User: The target is a DUF3263 domain-containing protein from Williamsia, and the binder is a nanobody.

Target sequence: MYASTRIQQHIARWTPDRYDTAMIEFALQWQYFGGGDAAEIFETFGLPERHYFQRLLGWMSADGVPGVDDDARCRITEVCHRRLAA

Starting nanobody: QVQLVESGGGVVQTGDSLMLSCTVSGHTSNINTMGWFRQTPRKQREFVAAIKVEFDTLIYGNSVKGRFTVSRDNAKNMVYLRMNSLKPEDTAVYFCAVPLRVGVSMLRPENYNYWGQGTQVTVSS

Backbone model:
């Protein structure tokens, strides 16, 4: 499973992969509730709603995201499209 | 282990400006957020401002928005809080703080793990 190896290399770093992991965990937490409130997303990650969902959609389009099965990937992708269309 | 030291507090008059500094030392490699809080006797700590390092995002409490500016100097591991148009209600002990986790709200003091000892700001009428 060498897609995980590149993600694990990033987890050992201070910044981007730790944010990536946290954003994916947040997305899993809110997948059944519309993806999360824009204010909470900003207070947590410092990202405007649109930027957060654009970034999340990019990861859902990539190969293998740890902790995200096919059902969750589809659900989160649908949430991203819905939030980005508003 | 992270150590935080605030400086720049003092006694000023209503309308004055003051700049606080927070020096960050120790194991700084995991720092993603720097927050400023303030506290008066008998009250809970109030969120003042924060910076998210990843995106250089600045967040301000409603009572200070438009008057305070947070900034940082990466090379020096320093965070600053510039306070303009100071009012008596800004009188407090000011703390800088750092959380251990990404993915928690910056606004909540219980999400912060490392705290400075604080610096007193007193604004006279």
């Amino acid at each position: 499973m060498y897609a995980s190896t590149r993600i694990q290399q990033h987890i050992a770093r201070w910044t981007p992969d730790r944010y990536d992991t946290a954003m994916i965990e947040f997305a899993l937490q809110w997948q059944y509730f519309g993806g999360g409130d824009a204010a909470e997303i900003f207070e947590t990650f410092g990202l405007p709603e649109r930027h957060y969902f654009q970034r999340l959609l990019g990861w859902m389009s990539a190969d293998g995201v740890p902790g995200v099965d096919d059902d969750a990937r589809c659900r989160i992708t649908e949430v991203c499209h819905r939030r980005l269309a508003a | 282990q992270v150590q935080l030291v605030e400086s720049g507090g003092g006694v000023v008059q209503t309308g004055d400006s003051l700049m606080l500094s927070c020096t960050v030392s120790g194991h700084t490699s995991n720092i993603n957020t720097m927050g400023w809080f303030r506290q008066t006797p008998r009250k809970q700590r109030e969120f003042v401002a924060a910076i998210k390092v990843e995106f250089d995002t600045l967040i301000y409490g409603n009572s200070v928005k438009g008057r305070f500016t947070v900034s940082r100097d990466n090379a020096k591991n320093m965070v600053y809080l510039r306070m303009n148009s100071l009012k008596p209600e800004d009188t407090a002990v000011y703390f800088c703080a750092v959380p251990l986790r990404v993915g928690v709200s910056m606004l909540r003091p219980e999400n912060y793990n490392y705290w400075g000892q604080g610096t007193q700001v007193t604004v006279s009428s």

Where is the site?

Advisor: It is mostly helical, including target Arg18, Tyr19, Ala22, Met23, Arg55 and much of Glu40 to Leu47. Numbering is sequential along each chain, without an antibody scheme. All structures and outcomes here are model predictions, untested by experiment.

User: Binder Asn32 rests on target Tyr19, Thr57 meets target Phe42 and hydrogen-bonds to Gly46, and Ser105 grazes target Glu43 and Thr44. Is p.Asn32Val/p.Thr57Ser/p.Ser105Asn going to bind worse?

Advisor: Yes, it is predicted to be worse, so the starting design stays. No reliable pose emerges to show which swap is responsible.

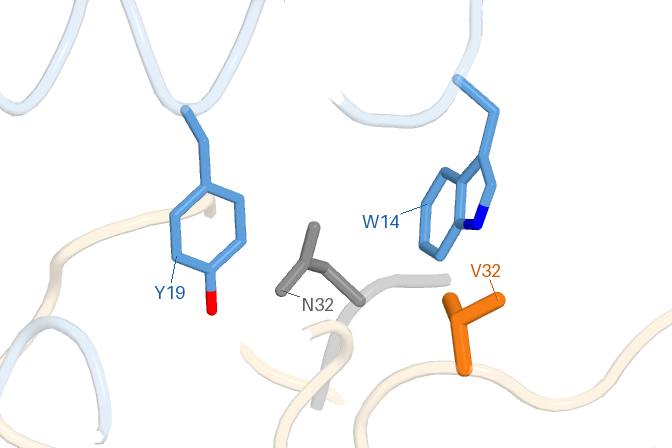
Swap p.Asn32Val overlaid on the earlier pose near target Trp14 and Tyr19, with the old side chain gray, the new orange and target residues blue. Here and below, any dashes link polar atoms that lie close in one sampled model; the text counts only contacts that most of the models share.

User: Binder Pro99 has no stable target contact. How does p.Asn32Val/p.Pro99Asn/p.Ser105Asn look?

Advisor: Promising: predicted binding improves, making this the current lead. Binder Asn105 hydrogen-bonds to target Glu40 and Glu43, Val32 skims target Arg18 and Tyr19, and Asn99 makes no lasting contact. The binder's Asn30 backbone gains a bond to target Arg18, while its Lys52 and Phe55 leave target Tyr19. An amide donating to carboxylates plausibly helps, though no swap is isolated.

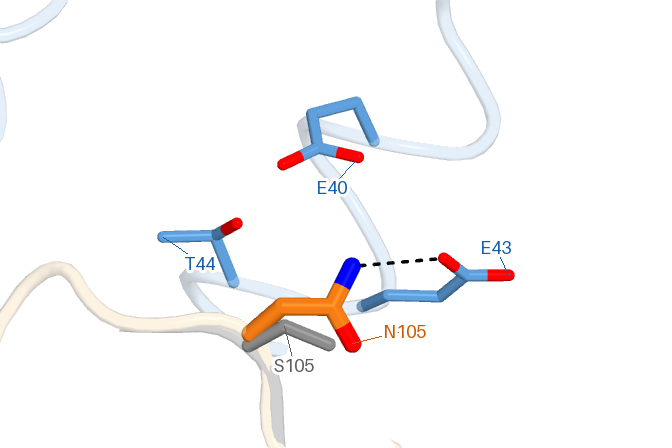
Swap p.Ser105Asn beside target Glu40, Glu43 and Thr44.

User: Binder Lys52 hydrogen-bonds to target Thr44's backbone and lies against Phe45. Is binding preserved in p.Lys52Phe?

Advisor: No, predicted binding is greatly reduced, with no dependable pose. Losing the hydrogen bond may be costly in this background.

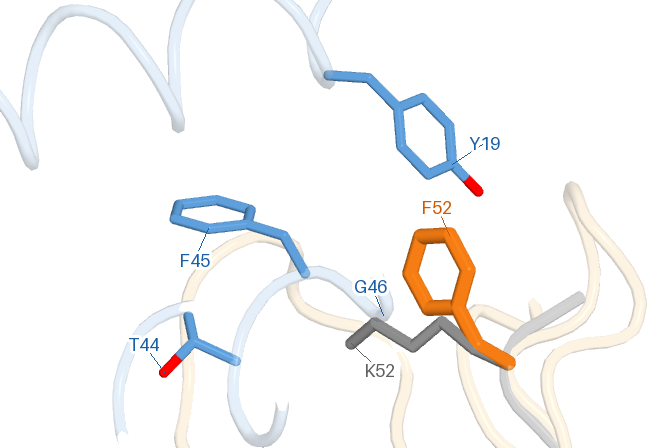
Swap p.Lys52Phe overlaid on the earlier pose near target Tyr19, Thr44 and Phe45.

User: Binder Leu100 brushes target Arg18, and Gly103 brushes target Ala22, Thr44 and Phe45. Will p.Leu100Ile/p.Gly103Lys bind worse?

Advisor: Yes, far worse in the prediction, and its placement is uncertain. Lysine may not fit where glycine sits.

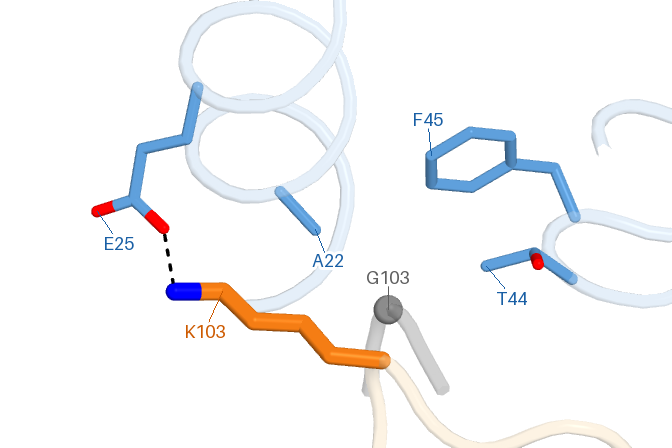
Swap p.Gly103Lys near target Ala22, Glu25, Thr44 and Phe45.

User: Binder Glu54 leans on target Tyr19, and Leu58 grazes target Phe42. How does p.Glu54Gln/p.Leu58Phe look?

Advisor: Promising: computed binding improves, and both swaps join the current lead. The contacts are unchanged and don't explain the gain.

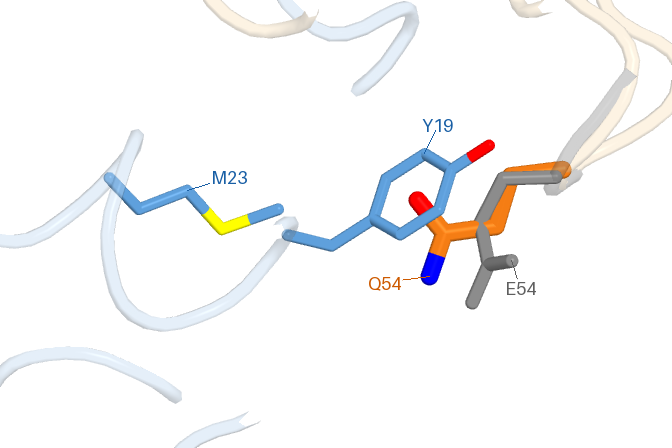
Swap p.Glu54Gln beside target Tyr19 and Met23.

User: Binder Phe55 sits against target Met23, Leu47 and Arg55, Thr57 holds target Phe42 and Gly46, and Asn105 bonds to the target glutamates. Does binding survive p.Phe55Pro/p.Thr57Phe/p.Asn105Asp?

Advisor: No, it is predicted to fall sharply, without a credible pose. Lost aromatic packing, crowding at binder position 57 and repulsion between carboxylates could each contribute.

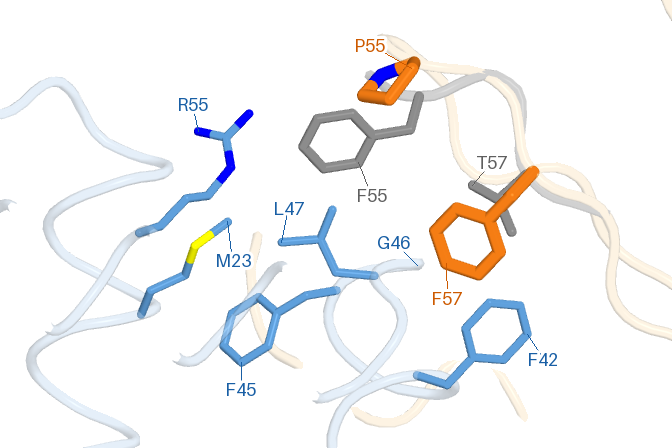
Swaps p.Phe55Pro/p.Thr57Phe overlaid on the earlier pose near target Met23, Phe42, Gly46 and Leu47.

User: Binder Leu100 now hydrogen-bonds through its backbone to target Arg18. Is p.Leu100Ile alone going to bind worse?

Advisor: No, about equally by prediction, so the current lead stays. The bond persists, presumably because it needs no particular side chain. This points to p.Gly103Lys as the problem in the earlier pair.

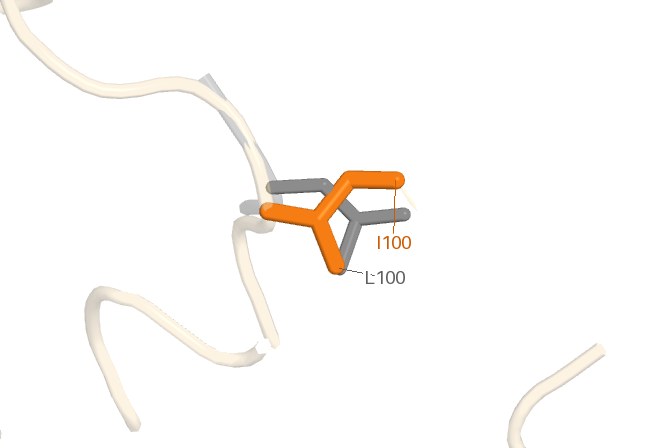
Swap p.Leu100Ile, with no target residue close enough to draw.

User: How does p.Gly103Ser look, at the glycine bordering target Ala22, Thr44 and Phe45?

Advisor: Poor; modelled binding deteriorates. Binder Ser103 loses touch with target Phe45, which binder Val102 now meets. Even a small side chain seems to displace the loop.

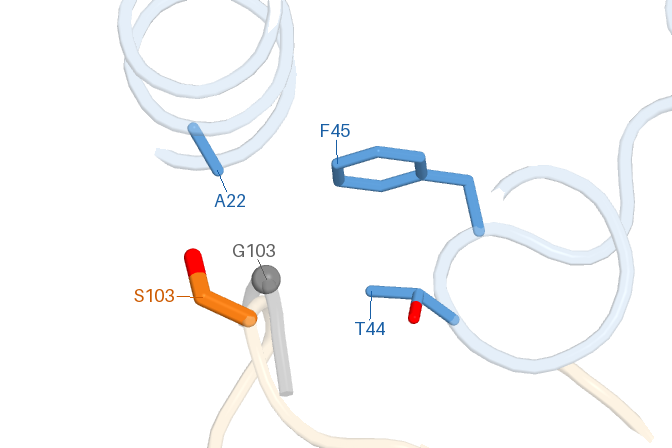
Swap p.Gly103Ser beside target Ala22, Thr44 and Phe45.

User: Binder Phe55 covers target Met23, Leu47 and Arg55, and Val102 covers target Arg18, Tyr19 and Ala22. Is binding preserved in p.Phe55Tyr/p.Val102Glu?

Advisor: No, it is expected to drop steeply, and no pose is trustworthy. Both swaps put polar groups where nonpolar side chains pack, which probably costs favorable contact with water.

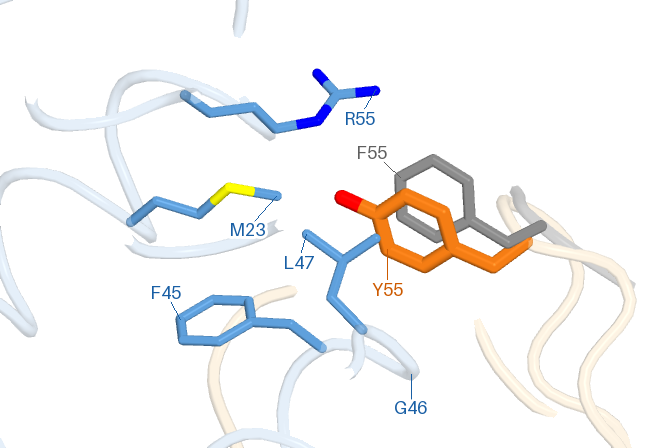
Swap p.Phe55Tyr overlaid on the earlier pose near target Met23, Leu47 and Arg55.

User: Binder Asn30 bonds through its backbone to target Arg18. Will p.Asn30Ser bind worse?

Advisor: No, predicted binding is about equal, and the swap is not kept. Serine makes the same backbone bond, which likely explains the tolerance.

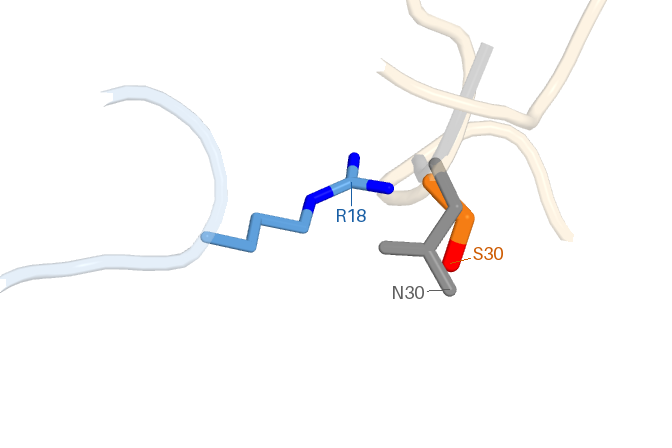
Swap p.Asn30Ser beside target Arg18.

User: Binder Lys52 still bonds to target Thr44 and now contacts both Phe45 and Gly46. How does p.Lys52Phe look on the current lead?

Advisor: Very promising: predicted binding improves greatly, and this mutant becomes the current lead. Binder Phe52 nestles against target Tyr19, Phe45 and Gly46, an aromatic-rich patch that plausibly suits a ring. Binder Val32 settles onto target Tyr19 and Ile59 onto target Glu43, while binder Thr57 leaves target Phe42. Only p.Glu54Gln/p.Leu58Phe separates this from the earlier Phe52 mutant, so the benefit apparently depends on neighboring residues, though the contacts don't show how.

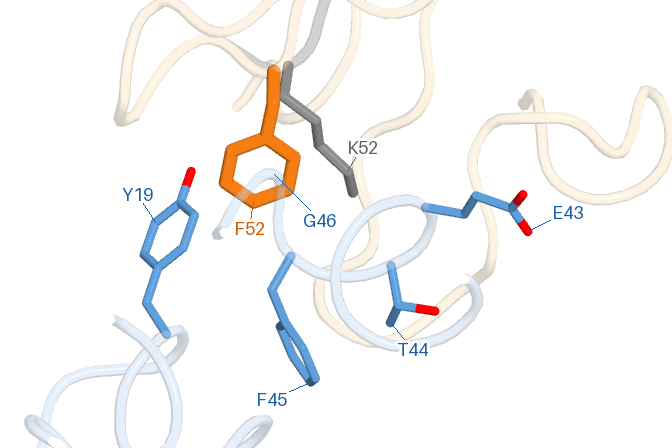
Swap p.Lys52Phe among target Tyr19, Phe45 and Gly46.

User: Binder Gly103 still skims target Ala22, Thr44 and Phe45. Is binding preserved in p.Gly103Ala?

Advisor: No, computed binding is much reduced. Alanine grazes only target Thr44. Binder Phe52 trades target Tyr19 for Glu43, and binder Val102 trades target Arg18 for Phe45. There seems to be no room for a methyl group without rearrangement.

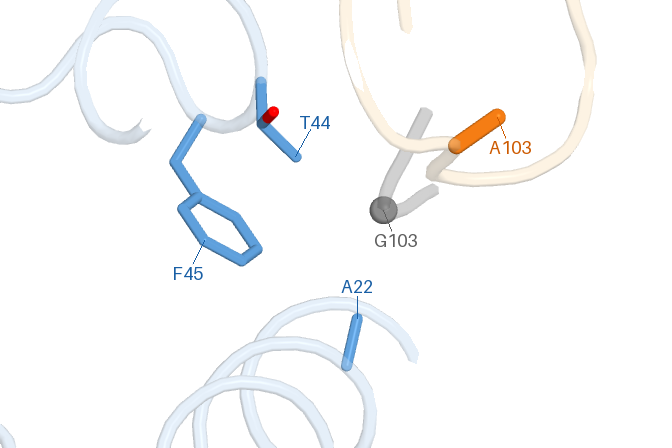
Swap p.Gly103Ala beside target Ala22, Thr44 and Phe45.

User: Binder Asn30 and Leu100 bond to target Arg18, while binder Phe52 occupies the aromatic patch. Is p.Asn30Ser/p.Phe52Ile/p.Leu100His going to bind worse?

Advisor: Yes, far worse, as modelled. All three positions keep only glancing contacts, and binder Phe55 abandons its usual partners for target Tyr19. Branched isoleucine may replace a flat ring poorly, but the histidine could also matter.

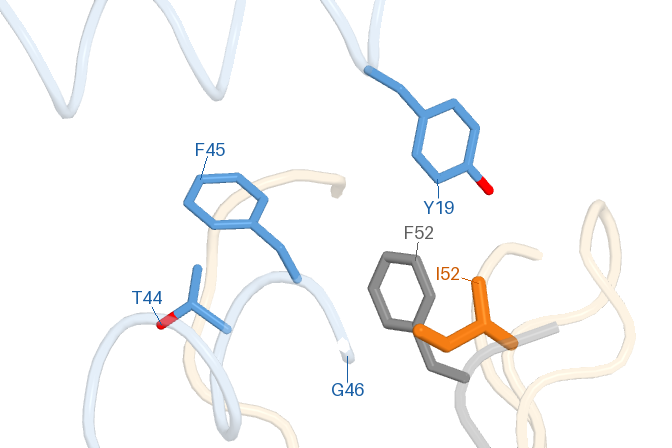
Swap p.Phe52Ile near target Tyr19, Phe45 and Gly46.

User: How does p.Phe52Gly/p.Phe55Met look, replacing the rings on target Tyr19, Phe45 and Gly46, and on target Met23, Leu47 and Arg55?

Advisor: Poor; predicted binding deteriorates. Binder Gly52 has no stable contact and Met55 retains only target Leu47, although binder Thr57 regains target Phe42. Lost packing surface is the likely cost.

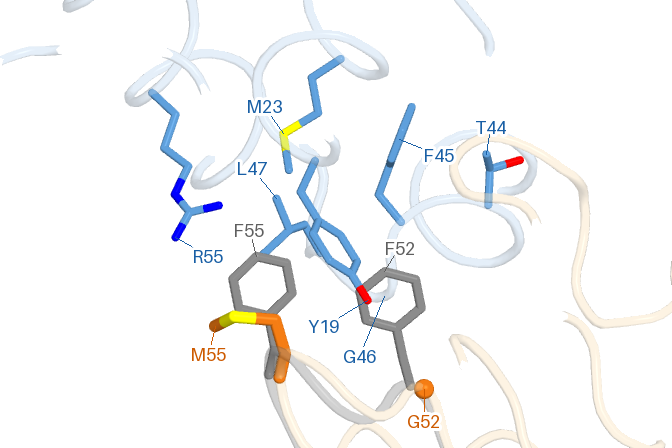
Swaps p.Phe52Gly/p.Phe55Met near target Tyr19, Met23, Phe45 and Leu47.

User: Is binding preserved in p.Asn30Lys/p.Phe52Tyr/p.Leu100Met, which changes both partners of target Arg18 and the ring on the aromatic patch?

Advisor: Yes, essentially preserved in the prediction, and the current lead stands. Both backbone bonds remain, and tyrosine keeps phenylalanine's contacts, suggesting either ring serves.

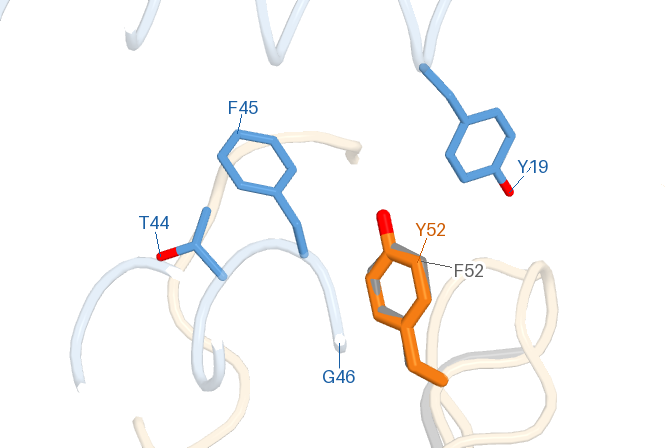
Swap p.Phe52Tyr near target Tyr19, Phe45 and Gly46.

User: Binder Val104 lightly touches target Glu43 and Thr44. Will p.Val104Ile bind worse?

Advisor: Yes, it is expected to. Isoleucine makes the same faint contacts, so they leave the loss unexplained.

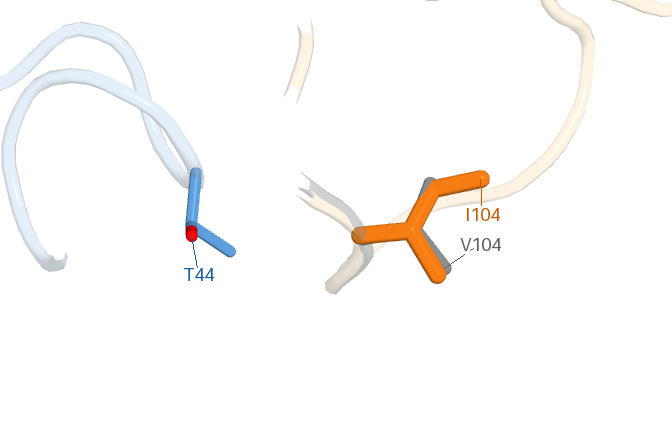
Swap p.Val104Ile beside target Thr44.

User: How does p.Phe52Arg/p.Phe55Gly look, at the rings facing target Tyr19 and Leu47 respectively?

Advisor: Very poor; computed binding deteriorates sharply. Binder Arg52 touches target Tyr19 and bonds to the target's Thr44 backbone, but binder Gly55 holds nothing steadily. Hydrogen bonds to target Gly46 and Arg18 also vanish. One new bond probably cannot replace two rings.

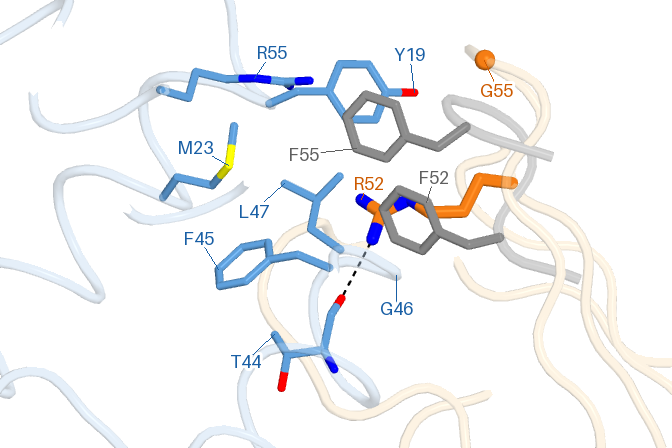
Swaps p.Phe52Arg/p.Phe55Gly near target Tyr19, Thr44, Leu47 and Arg55.

User: Binder Ile31 grazes target Tyr19, Gly103 borders target Ala22, Thr44 and Phe45, and Asn105 bonds to target Glu40 and Glu43. Is binding preserved in p.Ile31Leu/p.Gly103Ser/p.Asn105Leu?

Advisor: No, predicted binding is far weaker, with no convincing pose. The serine is already unfavorable alone, and leucine's inability to hydrogen-bond to the glutamates may compound it.

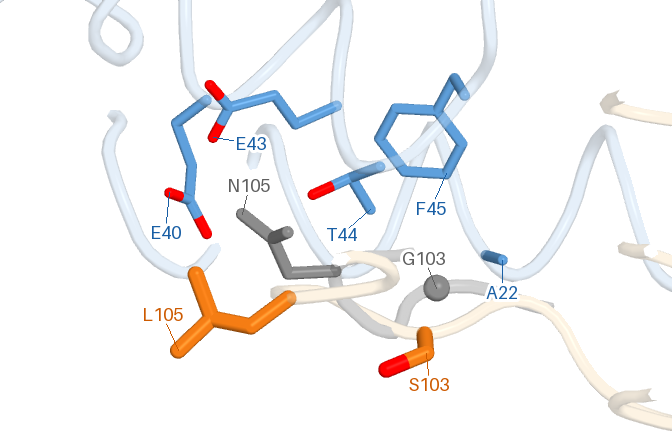
Swaps p.Gly103Ser/p.Asn105Leu overlaid on the earlier pose near target Ala22, Glu40, Glu43 and Phe45.

User: Which design comes out best overall?

Advisor: The mutant carrying p.Asn32Val/p.Lys52Phe/p.Glu54Gln/p.Leu58Phe/p.Pro99Asn/p.Ser105Asn. It is predicted to bind far better than the start, with a confidently modelled interface.

Final sequence: QVQLVESGGGVVQTGDSLMLSCTVSGHTSNIVTMGWFRQTPRKQREFVAAIFVQFDTFIYGNSVKGRFTVSRDNAKNMVYLRMNSLKPEDTAVYFCAVNLRVGVNMLRPENYNYWGQGTQVTVSS

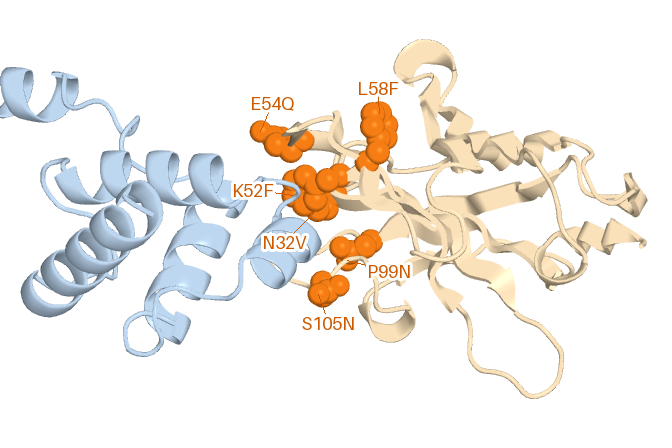
The final complex, with the target pale blue, the binder pale orange and side chains differing from the start as orange spheres.

User: What does this target want from a binder?

Advisor: The predictions favor aromatic packing from the binder's CDR2 loop. Position 52 suits phenylalanine or tyrosine against target Tyr19, Phe45 and Gly46, a benefit seen only alongside binder Gln54 and Phe58. Binder Phe55 covers target Met23, Leu47 and Arg55, and binder Thr57 bonds to the target's Gly46 backbone.

In CDR3, they favor nonpolar Val102, glycine at 103, valine over isoleucine at 104, and a neutral hydrogen-bond donor, Asn105, facing target Glu40 and Glu43. Binder Met106 and Leu107 also hold target Glu43 but are never varied. Binder positions 30 and 100 engage target Arg18 through their backbones and accept several side chains.

The predictions argue most directly against adding a side chain at binder position 103. On the evidence of combined swaps, they also disfavor removing the two rings or placing acids at 102 or 105.